The starting design is a nanobody (VHH) modelled against a DUF560 domain-containing protein from Ancylomarina euxinus.

Target sequence: MCFNHIRLLLIVSNTQLRSSYLKGQIYRLRLSRDIIPAKLFADIKYSYVDYDYSYNNNSLLQHIAEFNLSWRIHKKLSFSANYEGSFEKSKTYTRLYFNLIKRF

Starting nanobody: QVQLQESGGGLVQAGGSLRLSCAASGSSLRGYSMGWYRQAPGKEREFVAGINSRGITLYADSVKGRFTISRDNDTVYLQMNSLKPEDTAVYYCAAGLVIPPEYDYLVDYWGQGTQVTVSS

Predicted structure:
């Protein structure tokens, strides 16, 4: 495998929650790439969130996915596409939206 | 990408009430937890209250019973009753995968802050 040919940022993290209020963990994955340097960029994020409150029986287990695509069409014109999703046992939310930015 | 904007701060007499609001723009934060921290001059920033995506709340002991956090989609509110001079601080809106009392470095997004001043 040749890493010199891959312009990719990969971040993986785990955070352990160990306090008087919360117990659990969070995993994060981020994948970013300049597909075309200075012109086209993609960013993907995934999060796994799993914790319990120490003082009651409440908990949270969720998956969060986020995607951003940024495109500099012209030096004064940019476009972006954005996706976000939150997935829980009984509740799902998704949103897809776009921005177009022109500079004068 | 996400911007948090606080409002509702100001000057109030001890024993009075104040309601803070924080609206998110740019992206939806429905899957995220939201909350409030505060910082008085010369002191470390401290947790005030948090609410997760399921509406489960957590309060600092110093405000429990006096403050109520609530949420409507991407807007979080803090109702502050029975205010004391020691509540004087800049109040910061926060959003993240978790809004923990002991791990403020886990907060993903911060507001600019709104001043609350409680006079005696």
């Amino acid at each position: 495998m040749c890493f010199n040919h891959i312009r990719l940022l990969l971040i993986v993290s785990n955070t352990q929650l160990r306090s008087s209020y919360l117990k659990g963990q969070i995993y994060r994955l981020r994948l970013s790439r300049d597909i075309i340097p200075a012109k086209l960029f993609a960013d993907i994020k995934y999060s796994y969130v799993d914790y319990d409150y120490s003082y009651n029986n409440n908990s949270l287990l969720q998956h969060i996915a986020e995607f951003n695509l940024s495109w500099r069409i012209h030096k004064k014109l940019s476009f972006s596409a954005n996706y976000e999703g939150s997935f829980e046992k009984s509740k799902t939310y998704t949103r897809l939206y776009f921005n177009l930015i022109k500079r004068f | 990408q996400v911007q948090l904007q606080e409002s509702g701060g100001g000057l109030v007499q001890a024993g009075g009430s104040l309601r803070l609001s924080c609206a998110a723009s740019g992206s939806s934060l429905r899957g995220y937890s939201m909350g409030w921290y505060r910082q008085a001059p010369g002191k470390e920033r401290e947790f005030v209250a948090g609410i997760n995506s399921r509406g489960i709340t957590l309060y600092a002991d110093s405000v429990k019973g006096r403050f109520t956090i609530s949420r409507d989609n991407d807007t979080v509110y803090l109702q502050m009753n029975s205010l004391k001079p020691e509540d004087t601080a800049v109040y910061y809106c926060a959003a993240g995968l978790v809004i923990p009392p002991e791990y403020d470095y886990l907060v993903d997004y911060w507001g600019q802050g709104t001043q609350v001043t409680v006079s005696s």

Numbering is sequential along each chain, not an antibody scheme. The nanobody sits mostly on the target's strands, with CDR1 near target Q62, E66 and Y93, CDR2 against target Y51, Y53 and Y55, and CDR3 stretching from target R28 to Y21. All structures and binding outcomes here are computed, not measured. Each variant makes replacements in the template, the best nanobody so far, and is compared with it.

P101→M — predicted call: no real difference. In CDR3, methionine keeps proline's contact with target Y21 and adds a backbone hydrogen bond to it, while binder E102 loses its bond to target S19. The template stays.

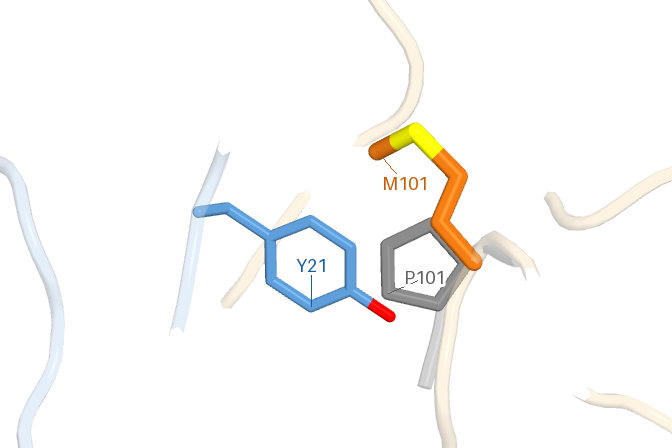
P101→M beside target Y21, with the old side chain gray, the new one orange and target residues blue. Throughout, dashed lines are the polar contacts of just the one model drawn; the text follows the consensus of the predictions, so the two can differ.

G31→S has little effect on predicted binding. This CDR1 position keeps its backbone bond to target Q62, and serine adds contact with target I64 and hydrogen bonds to target E84 and S86. Binder S28 and Y32 lose contacts, possibly cancelling the gain, and glycine remains.

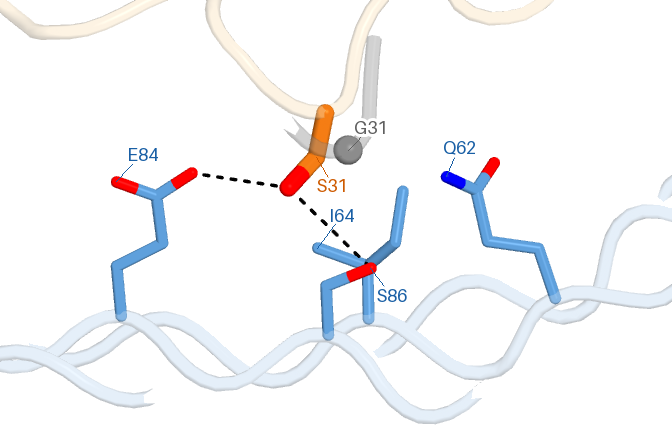
G31→S with target Q62, I64, E84 and S86.

When L58→W is introduced into the template, predicted binding declines sharply. The CDR2 leucine lies against target Y21 and Y55, whereas tryptophan trades Y55 for Y53, and binder S53 loses its backbone bond to target K91. The large ring probably fits poorly among these tyrosines and is not kept.

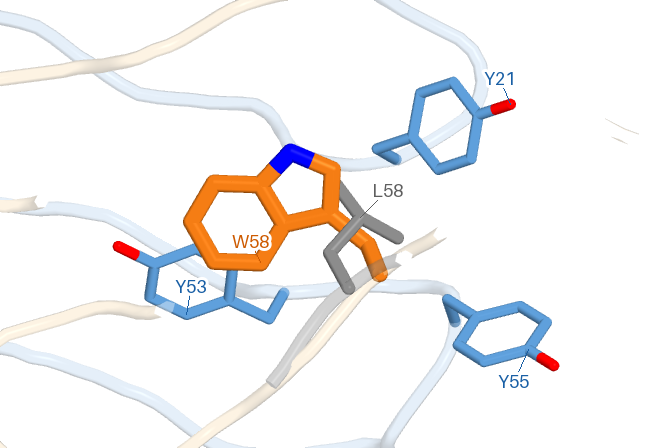
L58→W with target Y21, Y53 and Y55.

Per the model, P100→A probably boosts affinity. The CDR3 proline only grazes target L22, but alanine settles against it, and binder Y103 reaches target L17. Removing the ring may let the loop fit these nonpolar residues more closely, even though binder E102 loses its contacts. This variant becomes the template.

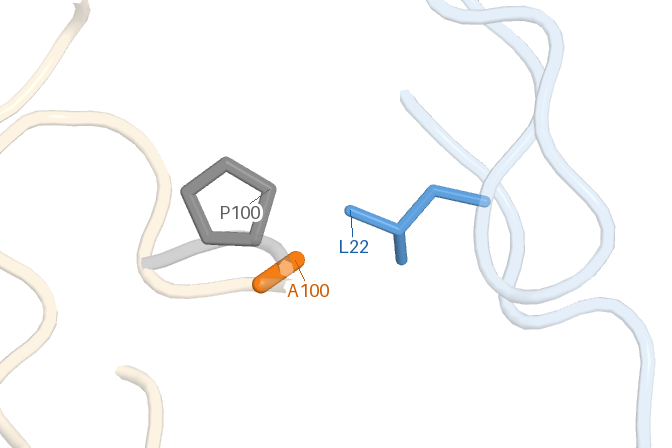
P100→A beside target L22.

Introducing L58→I leaves predicted affinity about unchanged. Isoleucine holds target Y21 and Y55 as leucine does and also reaches target L22 and Y53. The extra contacts bring no clear benefit, so leucine stays.

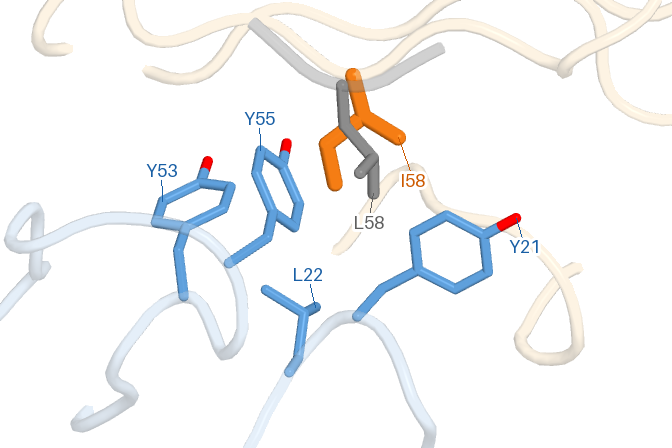
L58→I with target Y21, L22, Y53 and Y55.

M34→R + I56→V + L58→I — predicted call: better. In CDR2, valine preserves isoleucine's contacts with target Y53 and N58, and binder I58 adds target Y53 to leucine's partners. Position 34 in CDR1 has no stable target contact before or after. Elsewhere, binder R54 gains a salt bridge to target E88, and binder S28 and Y109 gain hydrogen bonds to target E84 and K45. L58→I alone made little difference, and no single replacement can be credited. All three enter the template.

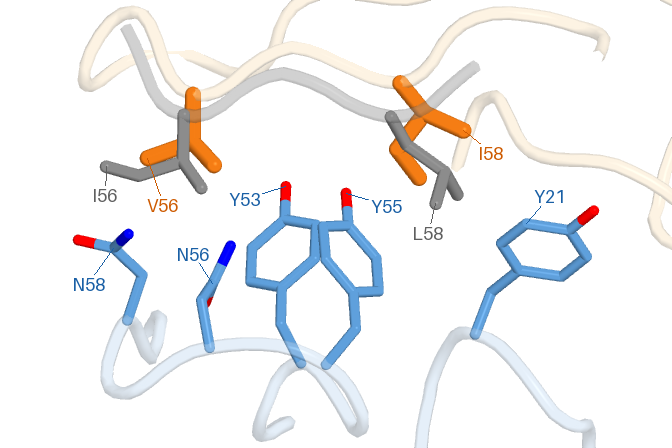
L58→I and I56→V with target Y21, Y53, Y55, N56 and N58.

Y103→H has no clear effect on predicted binding. The CDR3 tyrosine touches target L17 and S19 and bonds to the backbone of target R18. Histidine engages only S19, by contact and a hydrogen bond, and seems an adequate substitute, but is not adopted.

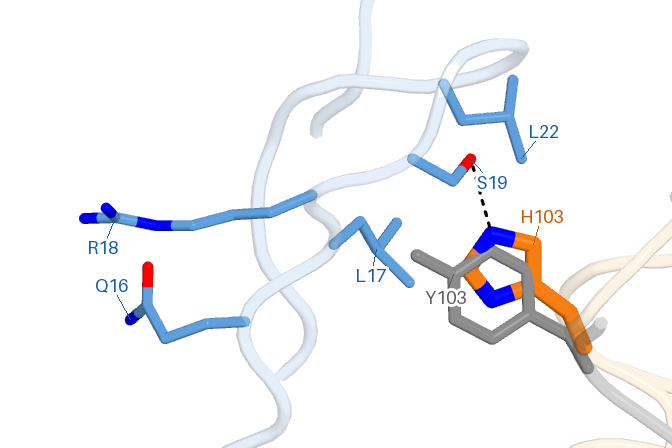
Y103→H with target Q16, L17, R18, S19 and L22.

When S27→I + R30→K + P101→L is introduced, predicted binding declines. Isoleucine in CDR1 cannot make serine's hydrogen bond to target E84 and finds little to touch instead. Lysine keeps arginine's contact with target Y93, and leucine keeps proline's with target Y21, although binder A100 leaves target L22. The lost polar bond is a plausible cause, but is not isolated. The template stands.

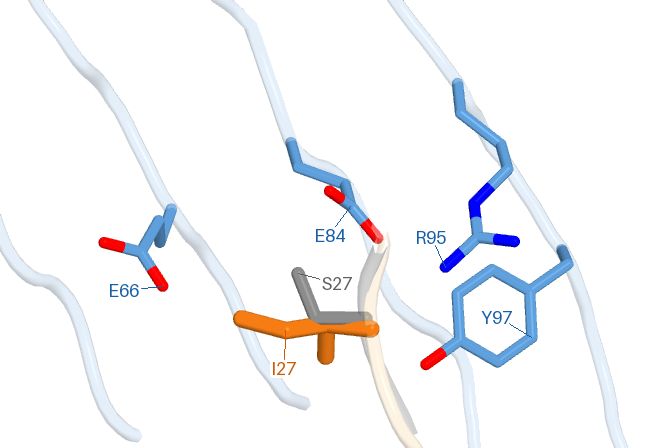
S27→I with target E66, E84, R95 and Y97.

Per the model, L97→F + V98→H + P101→F probably lowers affinity greatly. The pose shifts with these CDR3 replacements. Phenylalanine 97 abandons leucine's site on target I26, R28, S47 and V49 for target I64, E84 and S86. Histidine moves from valine's place by target L17 into much of the vacated site, and phenylalanine 101 leaves target Y21 for L22 and Y53. Binder S27 and S28 lose their bonds to target E84. Together the rings seem too bulky for the original fit, and the variant is dropped.

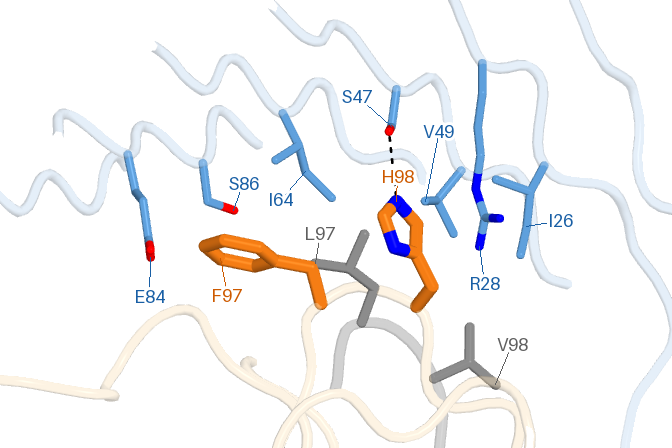
V98→H and L97→F, with the old binder laid onto the new pose, among target I26, R28, S47, V49, I64, E84 and S86.

Introducing S27→E + R30→K + Y103→P decreases predicted affinity. Glutamate gives up serine's bond to target E84 and brings a negative charge near target E66. Lysine still touches target Y93, while proline retains none of tyrosine's contacts with target L17, R18 and S19. Charge repulsion and the lost CDR3 contacts could both contribute. Nothing is carried forward.

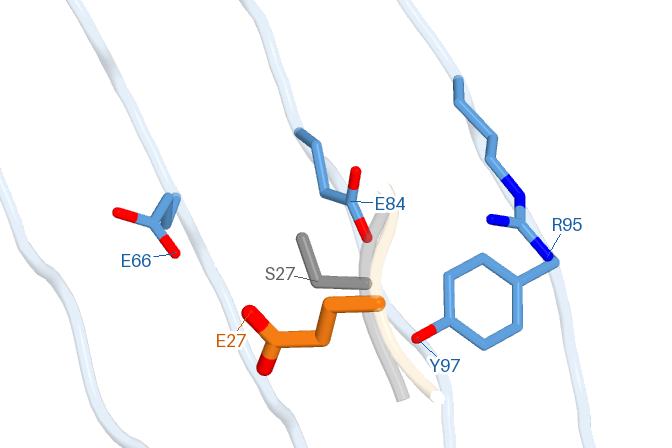
S27→E with target E66, E84, R95 and Y97.

V56→A — predicted call: about the same. Alanine still meets target Y53 and N58 and adds a backbone bond to Y53, while binder I58 loses target Y55. Side-chain size seems to matter little here, and valine stays.

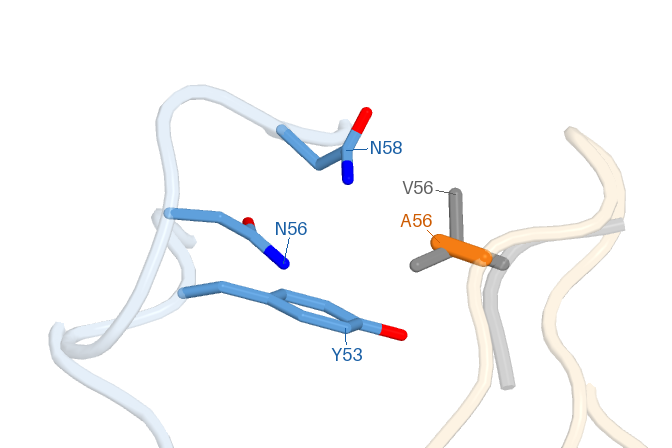
V56→A with target Y53, N56 and N58.

Y32→P + P101→H + Y103→I weakens predicted binding. In CDR1, proline loses tyrosine's hydrogen bond to target E66 and most of its contact with target I64. Histidine stays against target Y21, and isoleucine turns from target L17, R18 and S19 to L22. Losing either tyrosine could explain the decline, and the template keeps both.

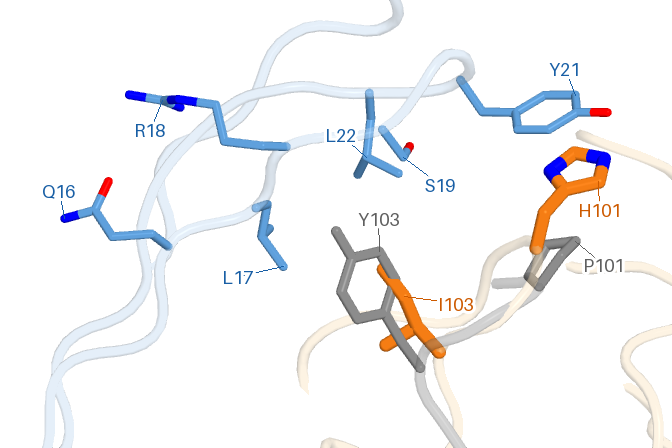
Y103→I and P101→H with target Q16, L17, R18, S19, Y21 and L22.

When R54→K is introduced, predicted binding holds roughly steady. In CDR2, lysine keeps the contact with target L60 but exchanges arginine's salt bridge to target E88 and bond to target S90 for a bond to the backbone of target S59. The salt bridge therefore looks dispensable, though arginine remains.

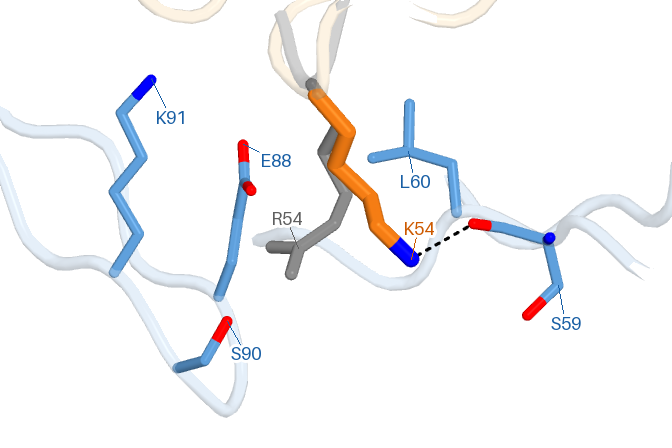
R54→K with target S59, L60, E88, S90 and K91.

Per the model, N52→L probably lowers affinity. The CDR2 asparagine hydrogen-bonds to target Y51 and Y53, whereas leucine merely rests against Y53. Binder V56 and I58 also lose contact with target Y53 and Y21, respectively. These tyrosines appear to prefer a small polar partner here, and asparagine is retained.

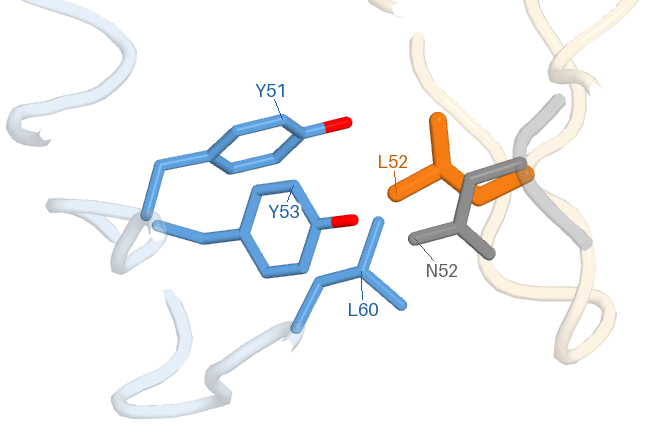
N52→L with target Y51, Y53 and L60.

Introducing R30→W + R54→L + L97→W greatly decreases predicted affinity. Tryptophan 30 keeps target Y93 and adds K91, while leucine 54 keeps target L60 but none of arginine's polar bonds. Tryptophan 97 holds target S47 and V49 but leaves I26 and R28 for I64, and binder Y32 loses target I64 and E66. The large ring at 97 may crowd out Y32, though the other replacements could share the blame. The variant is discarded.

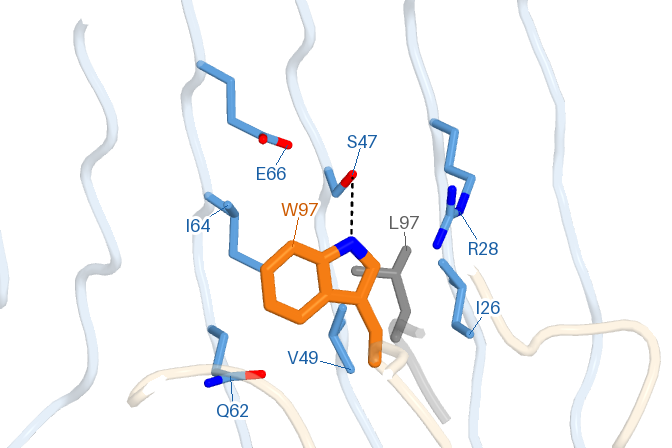
L97→W with target I26, R28, S47, V49, Q62, I64 and E66.

S28→N + L97→N + D108→N — predicted call: far worse. In CDR1, asparagine 28 trades serine's bonds to target E84 for a bond to target Y93. Asparagine 97 bonds to target R28 but puts a polar group against target I26 and V49, where leucine seems better suited. Neutralizing position 108 in CDR3 removes the salt bridge to target R28. Any of these may be costly, and none is kept.

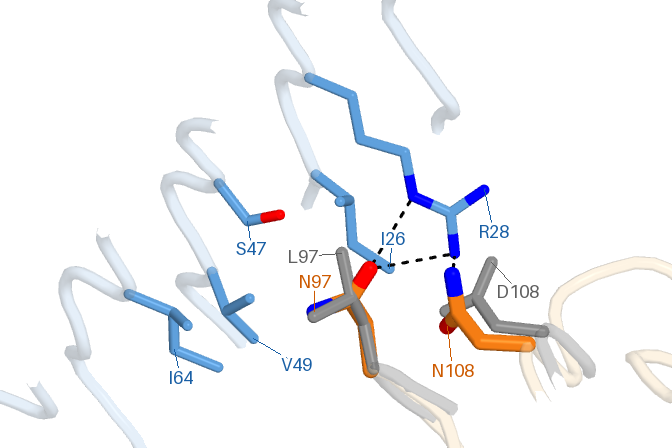
L97→N and D108→N with target I26, R28, S47, V49 and I64.

V56→I + I58→L + A100→G has little effect on predicted binding. Positions 56 and 58 regain their starting residues, with binder I56 still against target Y53 and N58, and binder L58 touching target Y21 and Y55 but no longer Y53. Glycine loses alanine's contact with target L22, which binder V98 picks up, perhaps compensating. The template is unchanged.

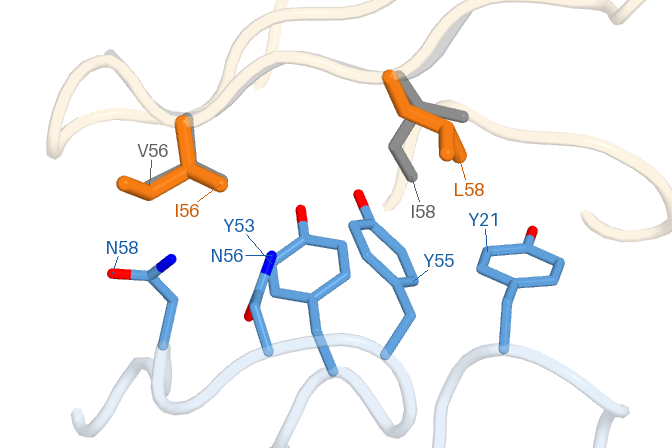
I58→L and V56→I with target Y21, Y53, Y55, N56 and N58.

When L106→S is introduced, predicted binding stays about level. Serine gives up the CDR3 leucine's contact with target T15, and binder N52 and V98 lose target Y51. These interactions appear nonessential in this setting. Leucine stays.

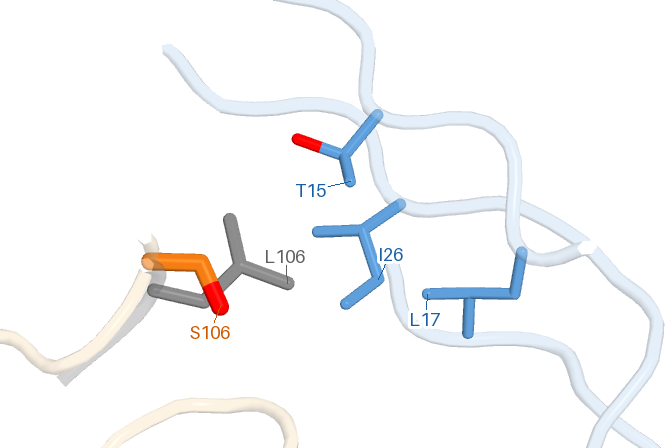
L106→S with target T15, L17 and I26.

The best design carries M34→R + I56→V + L58→I + P100→A. It has a confidently modelled interface and is predicted to bind far better than the start.

Final nanobody: QVQLQESGGGLVQAGGSLRLSCAASGSSLRGYSRGWYRQAPGKEREFVAGINSRGVTIYADSVKGRFTISRDNDTVYLQMNSLKPEDTAVYYCAAGLVIAPEYDYLVDYWGQGTQVTVSS

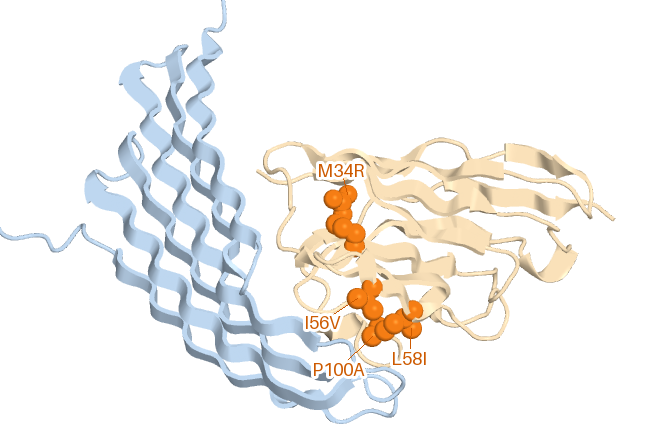
The whole final complex, with the target pale blue, the binder pale orange and side chains that differ from the start as orange spheres.

The predictions favor a binder that covers the target's nonpolar patches with modest side chains and meets its polar groups with hydrogen bonds. In CDR3, that means binder L97 and V98 over the region of target L17, I26 and V49, a small residue at binder 100 near target L22, and binder D108 opposite target R28. In CDR2, they favor asparagine at 52 for target Y51 and Y53, and leucine or isoleucine at 58 for target Y21 and Y55. In CDR1, they favor serines at 27 and 28 for target E84 and tyrosine at 32 for target I64 and E66. Binder R34 belongs to the favored design, but its contacts do not explain any benefit. Binder positions 31, 54, 56, 101, 103 and 106 each tolerate at least one alternative.

The clearest replacements to avoid are tryptophan at binder 58 and leucine at 52. Combined variants also argue, less directly, against aromatic or polar residues at 97, isoleucine or glutamate at 27, proline at 32 or 103, and removing the charge at 108.